# Reading a Binding Site Through Its Side Chains: A Minibinder on a Protein Adenylyltransferase

The most distinctive feature of this site is a phenylalanine on a target helix, with its aromatic ring exposed to the binder. The target is a protein adenylyltransferase, an enzyme that transfers AMP onto proteins, and the binder is a 70-residue minibinder. Everything below is computed: a model predicts each complex and judges its interface, and no assay has tested the results.

Target sequence: MTGKTTSVPTGKQTKDTAYFTKILRQHLPALSKQYGISYLGIFGSYVRGEQKEDSDLDVLVEFSETPALSKTPDLFEFIGLKQDLSDMLGIKVDLVMKNALKPGIGERIREEVVQV

Starting binder: QKKKTKKIKEMIKIIKKIQEILQPIYQKLIILKMEGGDGGYVKKLIEIVEKILEKLKKIYDALLYYEKQN

Predicted complex (target, then binder):
């Protein structure tokens, strides 16, 4: 049984970091095109293995800053992305912009983040 | 008819400015929640802002649609 050599899931939902990362990677091309994402990562309790059943999923995002083709989303688009991620993953997502982080907490997050 | 269209354009601008004002506030609330602030109070404020934005988004989209039809 270790399941490592098979692509067939056990039939029960195992919502861990690997589960969320796989789904996000599958949808990343469409999300990047729709929202202008240049970086997406998971951090927080799920990455540290400290999650509980009521834990939110912490997602770090950065948007493209191409001078001629900037796609920095407004807050409506940011909330839309949060909702799309929550629906896609079946969990409440706390979406954080990488450039909104203070230096101290930002360095801690960068040390643990799992890039999608 | 022309007067209604001008009012619609003004409403669109006002909603856009409101969301621009809310953007830094929303980000600050998310960071406060992450830093372990008042877990219940900050979480409720985030939910209120999200609900306001959802309603504003619906109005905004409807106004854009109506403006485009004219």
């Amino acid at each position: 049984m270790t399941g490592k050599t098979t692509s067939v899931p056990t039939g029960k939902q195992t919502k861990d970091t690997a589960y969320f990362t796989k789904i996000l990677r599958q949808h990343l091309p469409a999300l990047s095109k729709q929202y202008g994402i240049s970086y997406l990562g998971i951090f927080g309790s799920y990455v540290r293995g400290e999650q509980k059943e009521d834990s939110d999923l912490d997602v770090l995002v950065e948007f493209s800053e191409t001078p001629a083709l900037s796609k920095t989303p407004d807050l409506f688009e940011f909330i839309g992305l949060k909702q799309d991620l929550s629906d896609m993953l079946g969990i409440k997502v706390d979406l954080v912009m990488k450039n909104a982080l203070k230096p101290g907490i930002g360095e801690r997050i960068r040390e643990e983040v799992v890039q999608v | 008819q022309k007067k209604k269209t001008k009012k619609i354009k003004e409403m669109i601008k006002i909603i856009k400015k409101i969301q621009e004002i809310l953007q830094p506030i929303y980000q600050k609330l998310i960071i406060l929640k992450m830093e372990g602030g008042d877990g219940g109070y900050v979480k409720k404020l985030i939910e209120i802002v999200e609900k306001i934005l959802e309603k504003l988004k619906k109005i905004y989209d409807a106004l854009l649609y109506y403006e485009k039809q004219n």

## The site around F76

That phenylalanine is the target's F76. In the starting design, two binder helices close around it: I15 and Q19 from helix 1, and L56, K57 and Y60 from helix 2. Further along helix 1, Y26 covers the target's F78 and I79, I30 and M34 reach V96, and I31 lies against A100 and L101.

Charge frames this greasy centre. The binder's K33 pairs with the target's D56 and D94, while its E50 pairs with K82. Each variant below changes the current reference, the best design so far. Before reading each outcome, try to guess it.

## Helix 1 against F43, V96 and F78

The first variant is M34L. In the reference, M34 sits on helix 1 and rests against the target's F43 and V96.

Here's my read on M34L: probably a gain in predicted affinity. It becomes the reference. L34 keeps both neighbours and adds I105, although the binder's Q27 loses its contacts with M97 and A100. A likely reason is that leucine, nonpolar and branched, suits this greasy pocket.

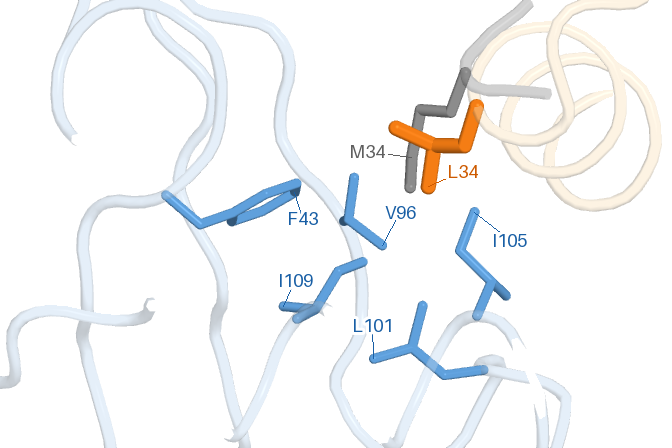
M34L, with the old side chain in gray, the new one in orange and target residues, including F43, V96 and I105, in blue. Here and below, any dashes link polar atoms that lie close in one sampled model; the discussion ignores those that don't recur across predictions.

The next variant combines K16L/Y26H/L34Y, all on helix 1. K16 only grazes the target's D74, Y26 covers L75, F78 and I79, and L34 touches F43, V96 and I105.

If these three are made together, predicted binding is likely to be much poorer, so the reference stays. H26 merely brushes F78 and I79. Y34 gives up V96 but meets I109 and hydrogen-bonds to E112, and L16 grazes F76. Histidine's smaller, more polar ring may cover the greasy surface less well, though the variant cannot single out one replacement.

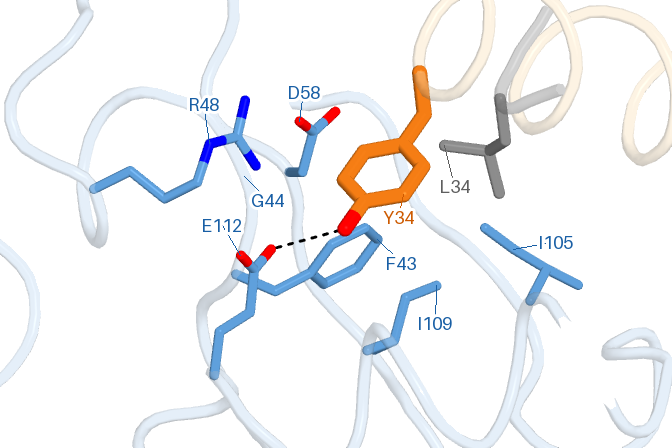
L34Y, shown with target residues F43, I105, I109 and E112.

Now take Y26N/E35V/E50L. Y26 lies over L75, F78 and I79. E35, also on helix 1, pairs with the target's K102, and E50 on helix 2 pairs with K82.

The predicted outcome, with the reference as the point of comparison, is a large loss, and the reference is kept. The model finds no placement it trusts for the new side chains, so their contacts cannot be read. One plausible inference is that the set removes an aromatic ring and two negative charges that face lysines, but their shares cannot be separated.

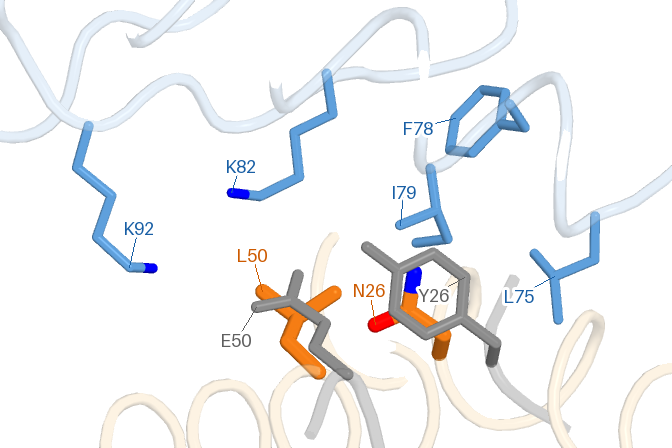
Y26N and E50L, shown with target residues L75, F78, I79, K82 and K92.

L22Y is a single replacement on helix 1. L22 sits at the margin of the interface, where it just reaches the target's L75.

With L22Y, the complex is predicted to stay about as it was, and the reference does not change. Y22 makes the same slight contact with L75. A position with so little contact probably has little influence, even when the side chain grows.

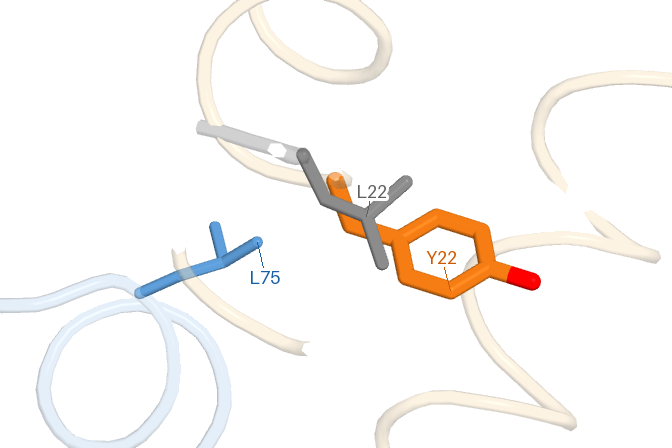
L22Y, shown with target residue L75.

L34F returns to the pocket from the first variant, this time alone. L34 touches F43, V96 and I105 there.

Here's my read on L34F: probably a large loss in predicted affinity, so leucine stays. F34 still meets F43 and V96 and now touches D58, but it no longer reaches I105; the binder's E35 does so instead. The flat, bulkier ring probably fits this pocket less well than leucine and ends up beside a charged residue.

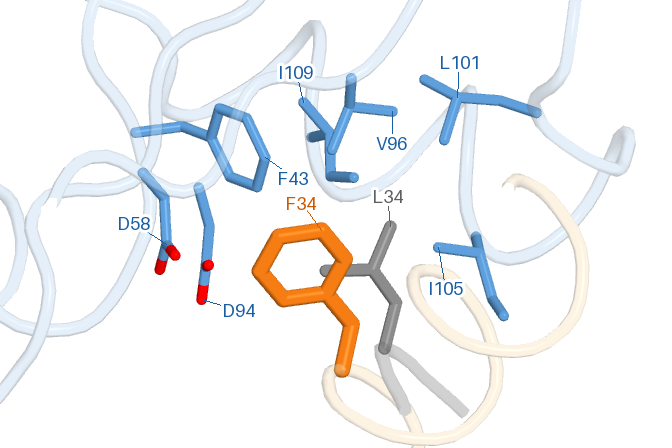
L34F, shown with target residues F43, D58, V96 and I105.

## The lysines and the A100 strip

I31T/E47D/E50K spans both helices. I31 on helix 1 lies against the target's A100, L101 and K102. On helix 2, E47 pairs with K92 and E50 with K82.

If this set is made, predicted binding is likely to be far poorer, and the reference stands. The new side chains have no trustworthy placement, so there are no contacts to interpret. On charge alone, K50 would put a positive group where the target already has K82, which may contribute. I31T also trades a greasy side chain for a smaller, polar one, and the variant does not separate these effects.

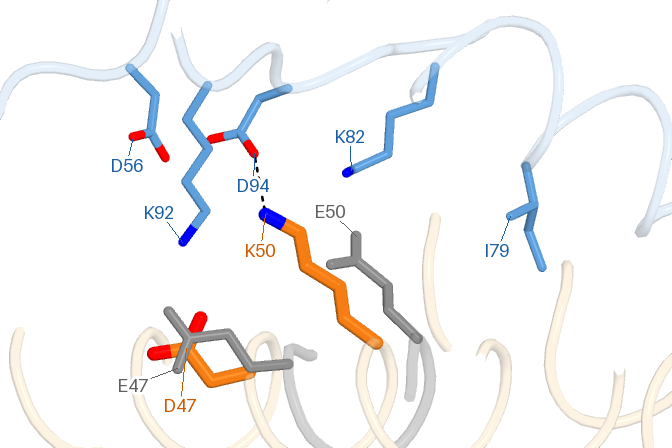
E50K and E47D, shown with target residues K82, K92, D56 and D94.

K16E reverses a charge on helix 1. K16 has only a glancing contact with the target's D74.

The predicted outcome against the reference is a gain, and K16E is carried forward. E16 has no steady contact with the target, while the binder's L53 newly meets F76. The contacts do not explain the gain: swapping lysine for glutamate beside an aspartate would not obviously help.

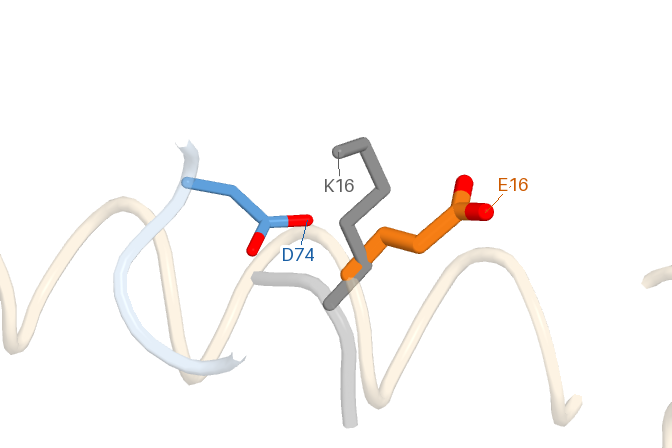
K16E, shown with target residue D74.

I31D tests position 31 alone. In the current reference, I31 lies against A100.

Owing to I31D, the complex is predicted to weaken, and isoleucine stays. D31 turns to K102 and forms a salt bridge, but contact with A100 is gone. Elsewhere, Q23 loses its hydrogen bond to the backbone of P73. The likely lesson is that one new charge pair does not repay the loss of a greasy side chain here.

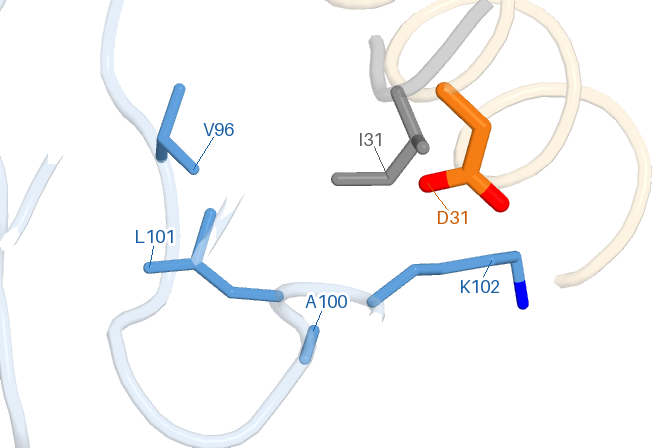
I31D, shown with target residues A100, L101, K102 and V96.

## The polar contacts at P73, D74 and L75

The next variant is Q19V/K33R/K43R. On helix 1, Q19 touches D74 and F76 and hydrogen-bonds to the backbone of L75. K33 pairs with D56 and D94 but lies close to the like-charged K92. K43, on helix 2, has no steady target contact.

Here's my read on the trio: probably a loss in predicted affinity, so it is set aside. R33 pairs with D58 and D94, and R43 with D56 and D94. V19 touches T72, L75 and F76 but cannot hydrogen-bond through its side chain, and Q23 also loses its bond to the P73 backbone. Those lost polar contacts may outweigh the new charge pairs.

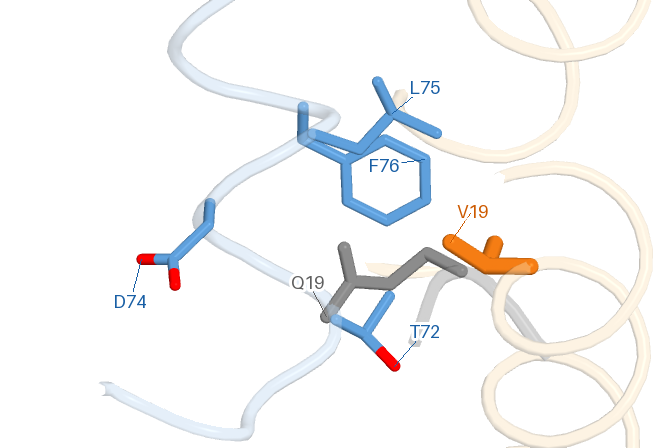
Q19V in the variant with K33R and K43R, shown with target residues T72, D74, L75 and F76.

Q19V appears again in Q19V/K44G/E54I. Q19 has the same contacts as before, while K44 and E54, both on helix 2, have no steady contact with the target.

If these replacements are made, predicted binding is likely to be poorer, and the reference remains. V19 meets P73, L75 and F76, I54 reaches Q83, and G44 touches nothing. The hydrogen bonds from Q19 and Q23 disappear again. That recurrence makes the loss of polar contacts a reasonable suspect, though Q19V has not been tried alone.

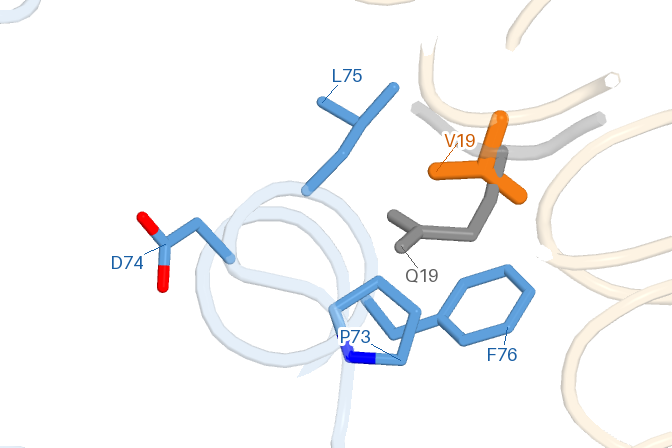
Q19V in the variant with K44G and E54I, shown with target residues P73, D74, L75 and F76.

L22M/K33R/E35L stays on helix 1. L22 brushes L75, K33 pairs with D56 and D94 near K92, and E35 pairs with K102.

The predicted outcome against the reference is a wash, and nothing is carried forward. M22 still brushes L75, and R33 pairs with D58 and D94. L35 loses the salt bridge but lies against I105. Greasy contact may roughly offset the missing charge pair, but the three effects remain mixed.

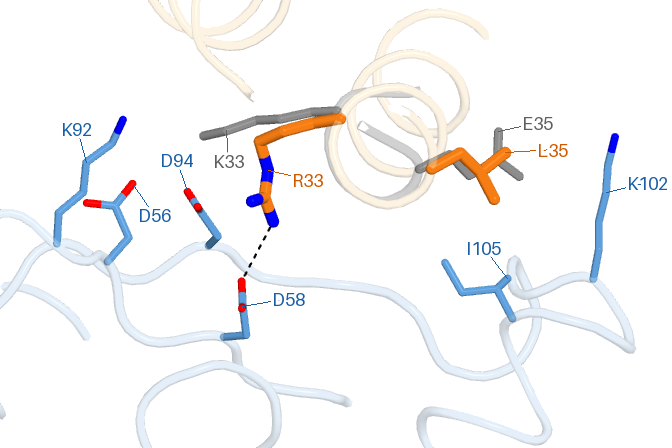
K33R and E35L, shown with target residues D58, D94, K102 and I105.

Q23T/L34F/L53F changes three contact positions. Q23 hydrogen-bonds to the P73 backbone and touches L75. L34 fills the pocket at F43, V96 and I105, and L53 on helix 2 lies against L75 and F76.

With this set, the complex is predicted to weaken greatly, so the reference holds. T23 keeps L75 but loses the hydrogen bond, F34 loses I105, and F53 adds I79. The result agrees with the large predicted loss for L34F alone, so the phenylalanine at 34 is probably part of the problem; the other two remain unresolved.

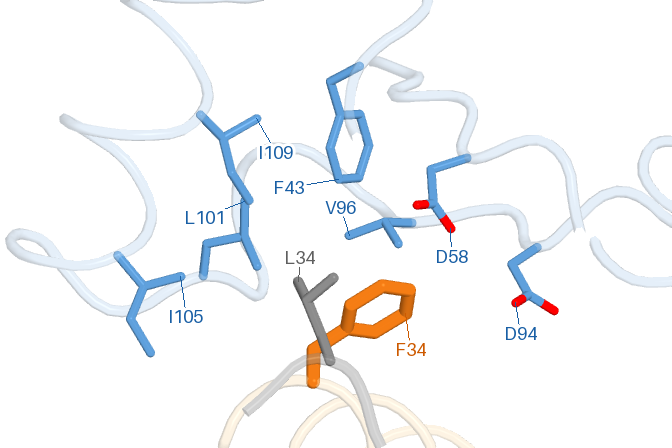
L34F in the variant with Q23T and L53F, shown with target residues F43, V96, I105 and D58.

Q23A/Q27F/A62T follows. Q23 has the contacts just described, Q27 on helix 1 touches M97, and A62 on helix 2 has no steady target contact.

Here's my read on this combination: probably a loss in predicted affinity, and the reference stays. F27 gains L75 and F78 while keeping M97. A23 still touches L75 but has no side-chain group to hydrogen-bond with the P73 backbone, and T62 remains out of contact. The missing polar contact may matter more than the added aromatic surface, although the combination does not prove it.

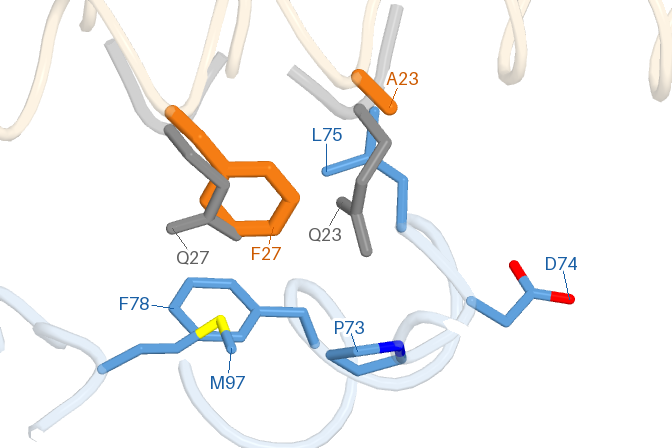
Q27F and Q23A, shown with target residues P73, L75, F78 and M97.

## Charge pairs and the second helix

K33R/E50D/L53V changes both helices. K33 pairs with D56 and D94 but sits near K92, E50 pairs with K82, and L53 lies against L75 and F76.

If these three are made, predicted binding is likely to be better, and all three join the reference. R33 pairs with D58 and D94, D50 keeps its salt bridge to K82, and V53 adds I79. Y26 also gains a hydrogen bond to K82, and I30 touches F78 and V96. The set probably benefits from keeping charges matched while widening greasy contact, but no single replacement can claim the gain.

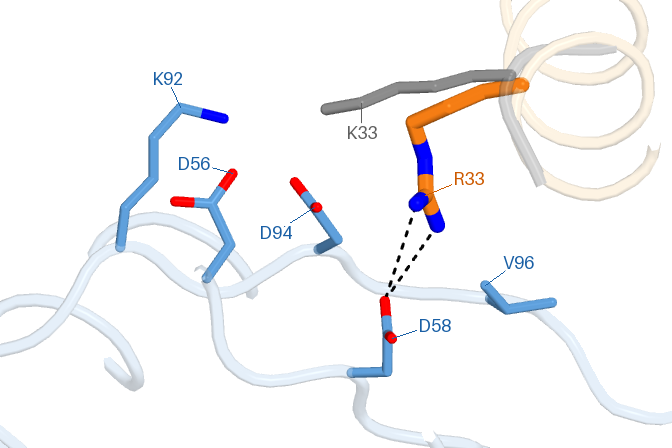
K33R, shown with target residues D56, D58, K92 and D94.

L45K exchanges a greasy residue for a charged one on helix 2. L45 has no steady contact with the target.

The predicted outcome against the reference is a wash, so L45 remains. K45 does not contact the target either, which probably explains why the change matters so little.

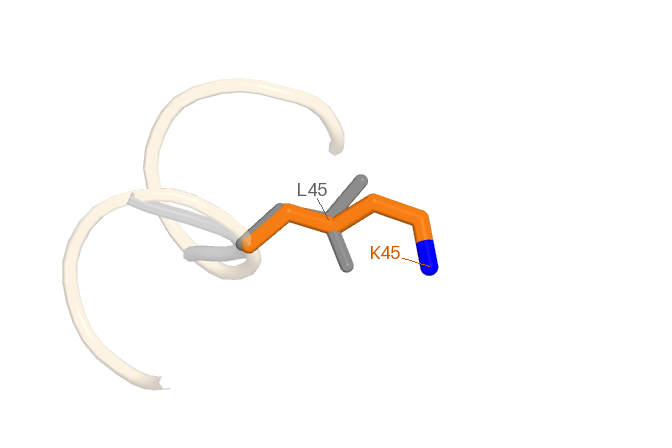
L45K, with no target residue close enough to be drawn.

G37P/K43R/E54I reaches into the loop between the helices. G37 sits there without target contact. On helix 2, K43 pairs with D56, and E54 grazes I79 and Q83.

With these replacements, the complex is predicted to stay much as before, and the reference does not change. R43 pairs with both D56 and D94, I54 rests against Q83, and P37 touches nothing. The extra charge pair brings no visible benefit, and the contacts do not show why.

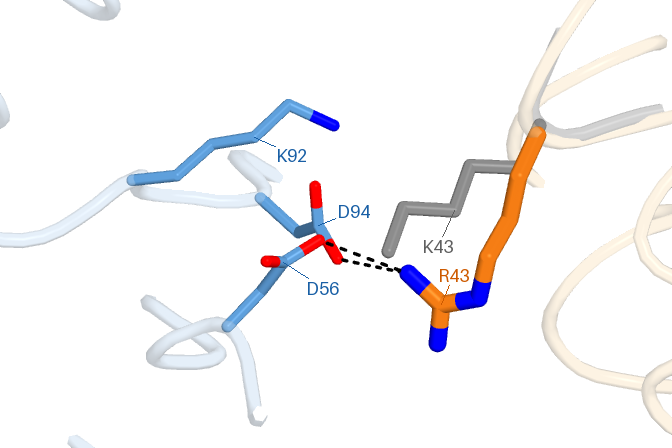
K43R, shown with target residues D56, K92 and D94.

E54I is now tried alone. E54 has the same light contact with I79 and Q83.

Here's my read on E54I: probably no real difference in predicted affinity, so glutamate stays. I54 settles more firmly against both residues. This edge of the interface probably contributes little, whether its side chain is charged or greasy.

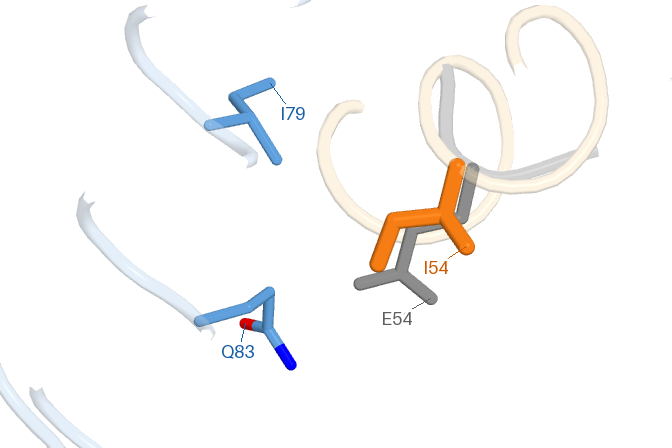
E54I, shown with target residues I79 and Q83.

E20R reverses a charge on helix 1, at a position with no steady target contact.

If E20R is made, predicted binding is likely to be comparable, and the reference is unchanged. R20 also stays clear of the target, so even a full charge reversal probably has little to act on.

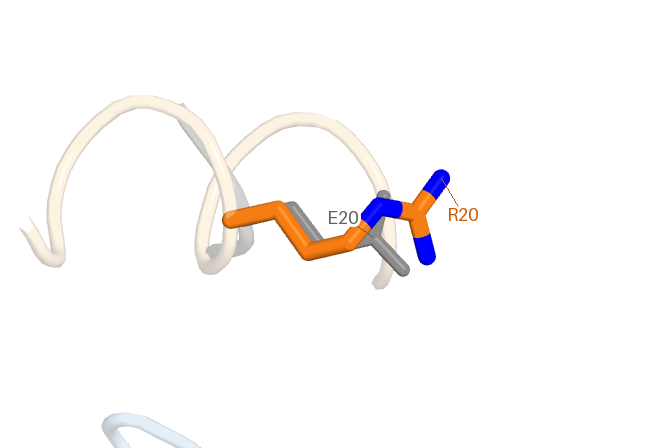
E20R, with no target residue close enough to be drawn.

## Q23 and its neighbours

L22Q/Q23R/Y60F returns to the F76 end of the site. L22 grazes L75. Q23 touches D74 and L75 and hydrogen-bonds to the backbones of P73 and L75. Y60, on helix 2, lies against F76.

The predicted outcome against the reference is a large loss, and the reference is retained. R23 swaps both backbone bonds for one hydrogen bond to T72, Q22 still grazes L75, and F60 still meets F76. Replacing the neutral glutamine with a longer, charged side chain is a plausible cause, but the variant does not isolate it.

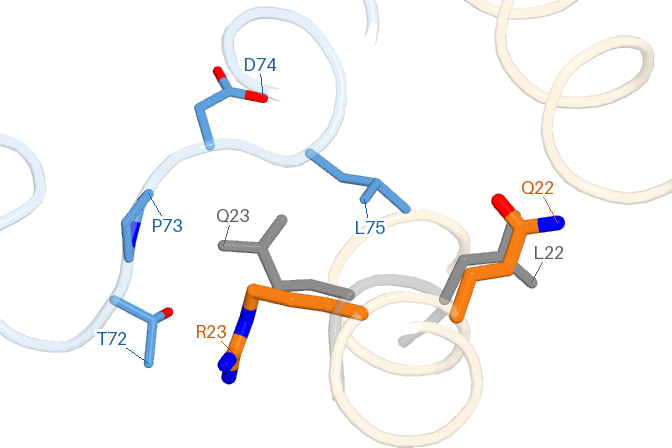
Q23R and L22Q, shown with target residues T72, P73, D74 and L75.

## The complete interface

The overall best is the reference carrying M34L, K16E, K33R, E50D and L53V. It is predicted to bind far better than the starting design.

Final binder: QKKKTKKIKEMIKIIEKIQEILQPIYQKLIILRLEGGDGGYVKKLIEIVDKIVEKLKKIYDALLYYEKQN

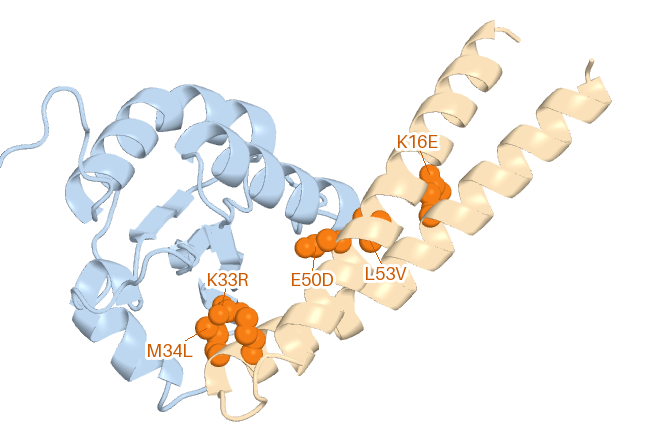
The whole final complex, with the target in pale blue, the binder in pale orange and the side chains that differ from the start as orange spheres.

## What this target wants from a binder

The predictions favor a greasy centre with matched charges around it. At position 34, leucine does better than methionine, and phenylalanine alone brings a large predicted loss; tyrosine also appears in a losing set. Position 31 favors isoleucine: aspartate loses alone, and threonine loses in company. Y26 covers L75, F78 and I79, and both sets that replace it fare far worse. Around F76, the final design keeps I15, L56, K57 and Y60, and V53 belongs to a winning set.

Polar side chains matter beside that centre. Q19 and Q23 reach the target's backbone, and every set that replaces either one is predicted to lose. Neither has been changed alone, so keeping both glutamines is a cautious choice, not a proven rule.

For charge, the predictions favor an acid at 50 facing K82, where either glutamate or aspartate can serve. E47 similarly faces K92. A basic residue at 33 suits D94 and its acidic neighbours, but arginine there appears in winning, neutral and losing sets, so its own value is unclear. Position 35 seems more flexible, since a set with leucine there holds even.

Avoid placing lysine opposite K82, trading greasy contact at A100 for a charge, or forcing an aromatic ring into the position 34 pocket. Changes at 20, 45 and 54 make little predicted difference alone, so they offer room for other design needs. K16E is a reminder to stay humble: it helps in the prediction, yet its contacts do not say why.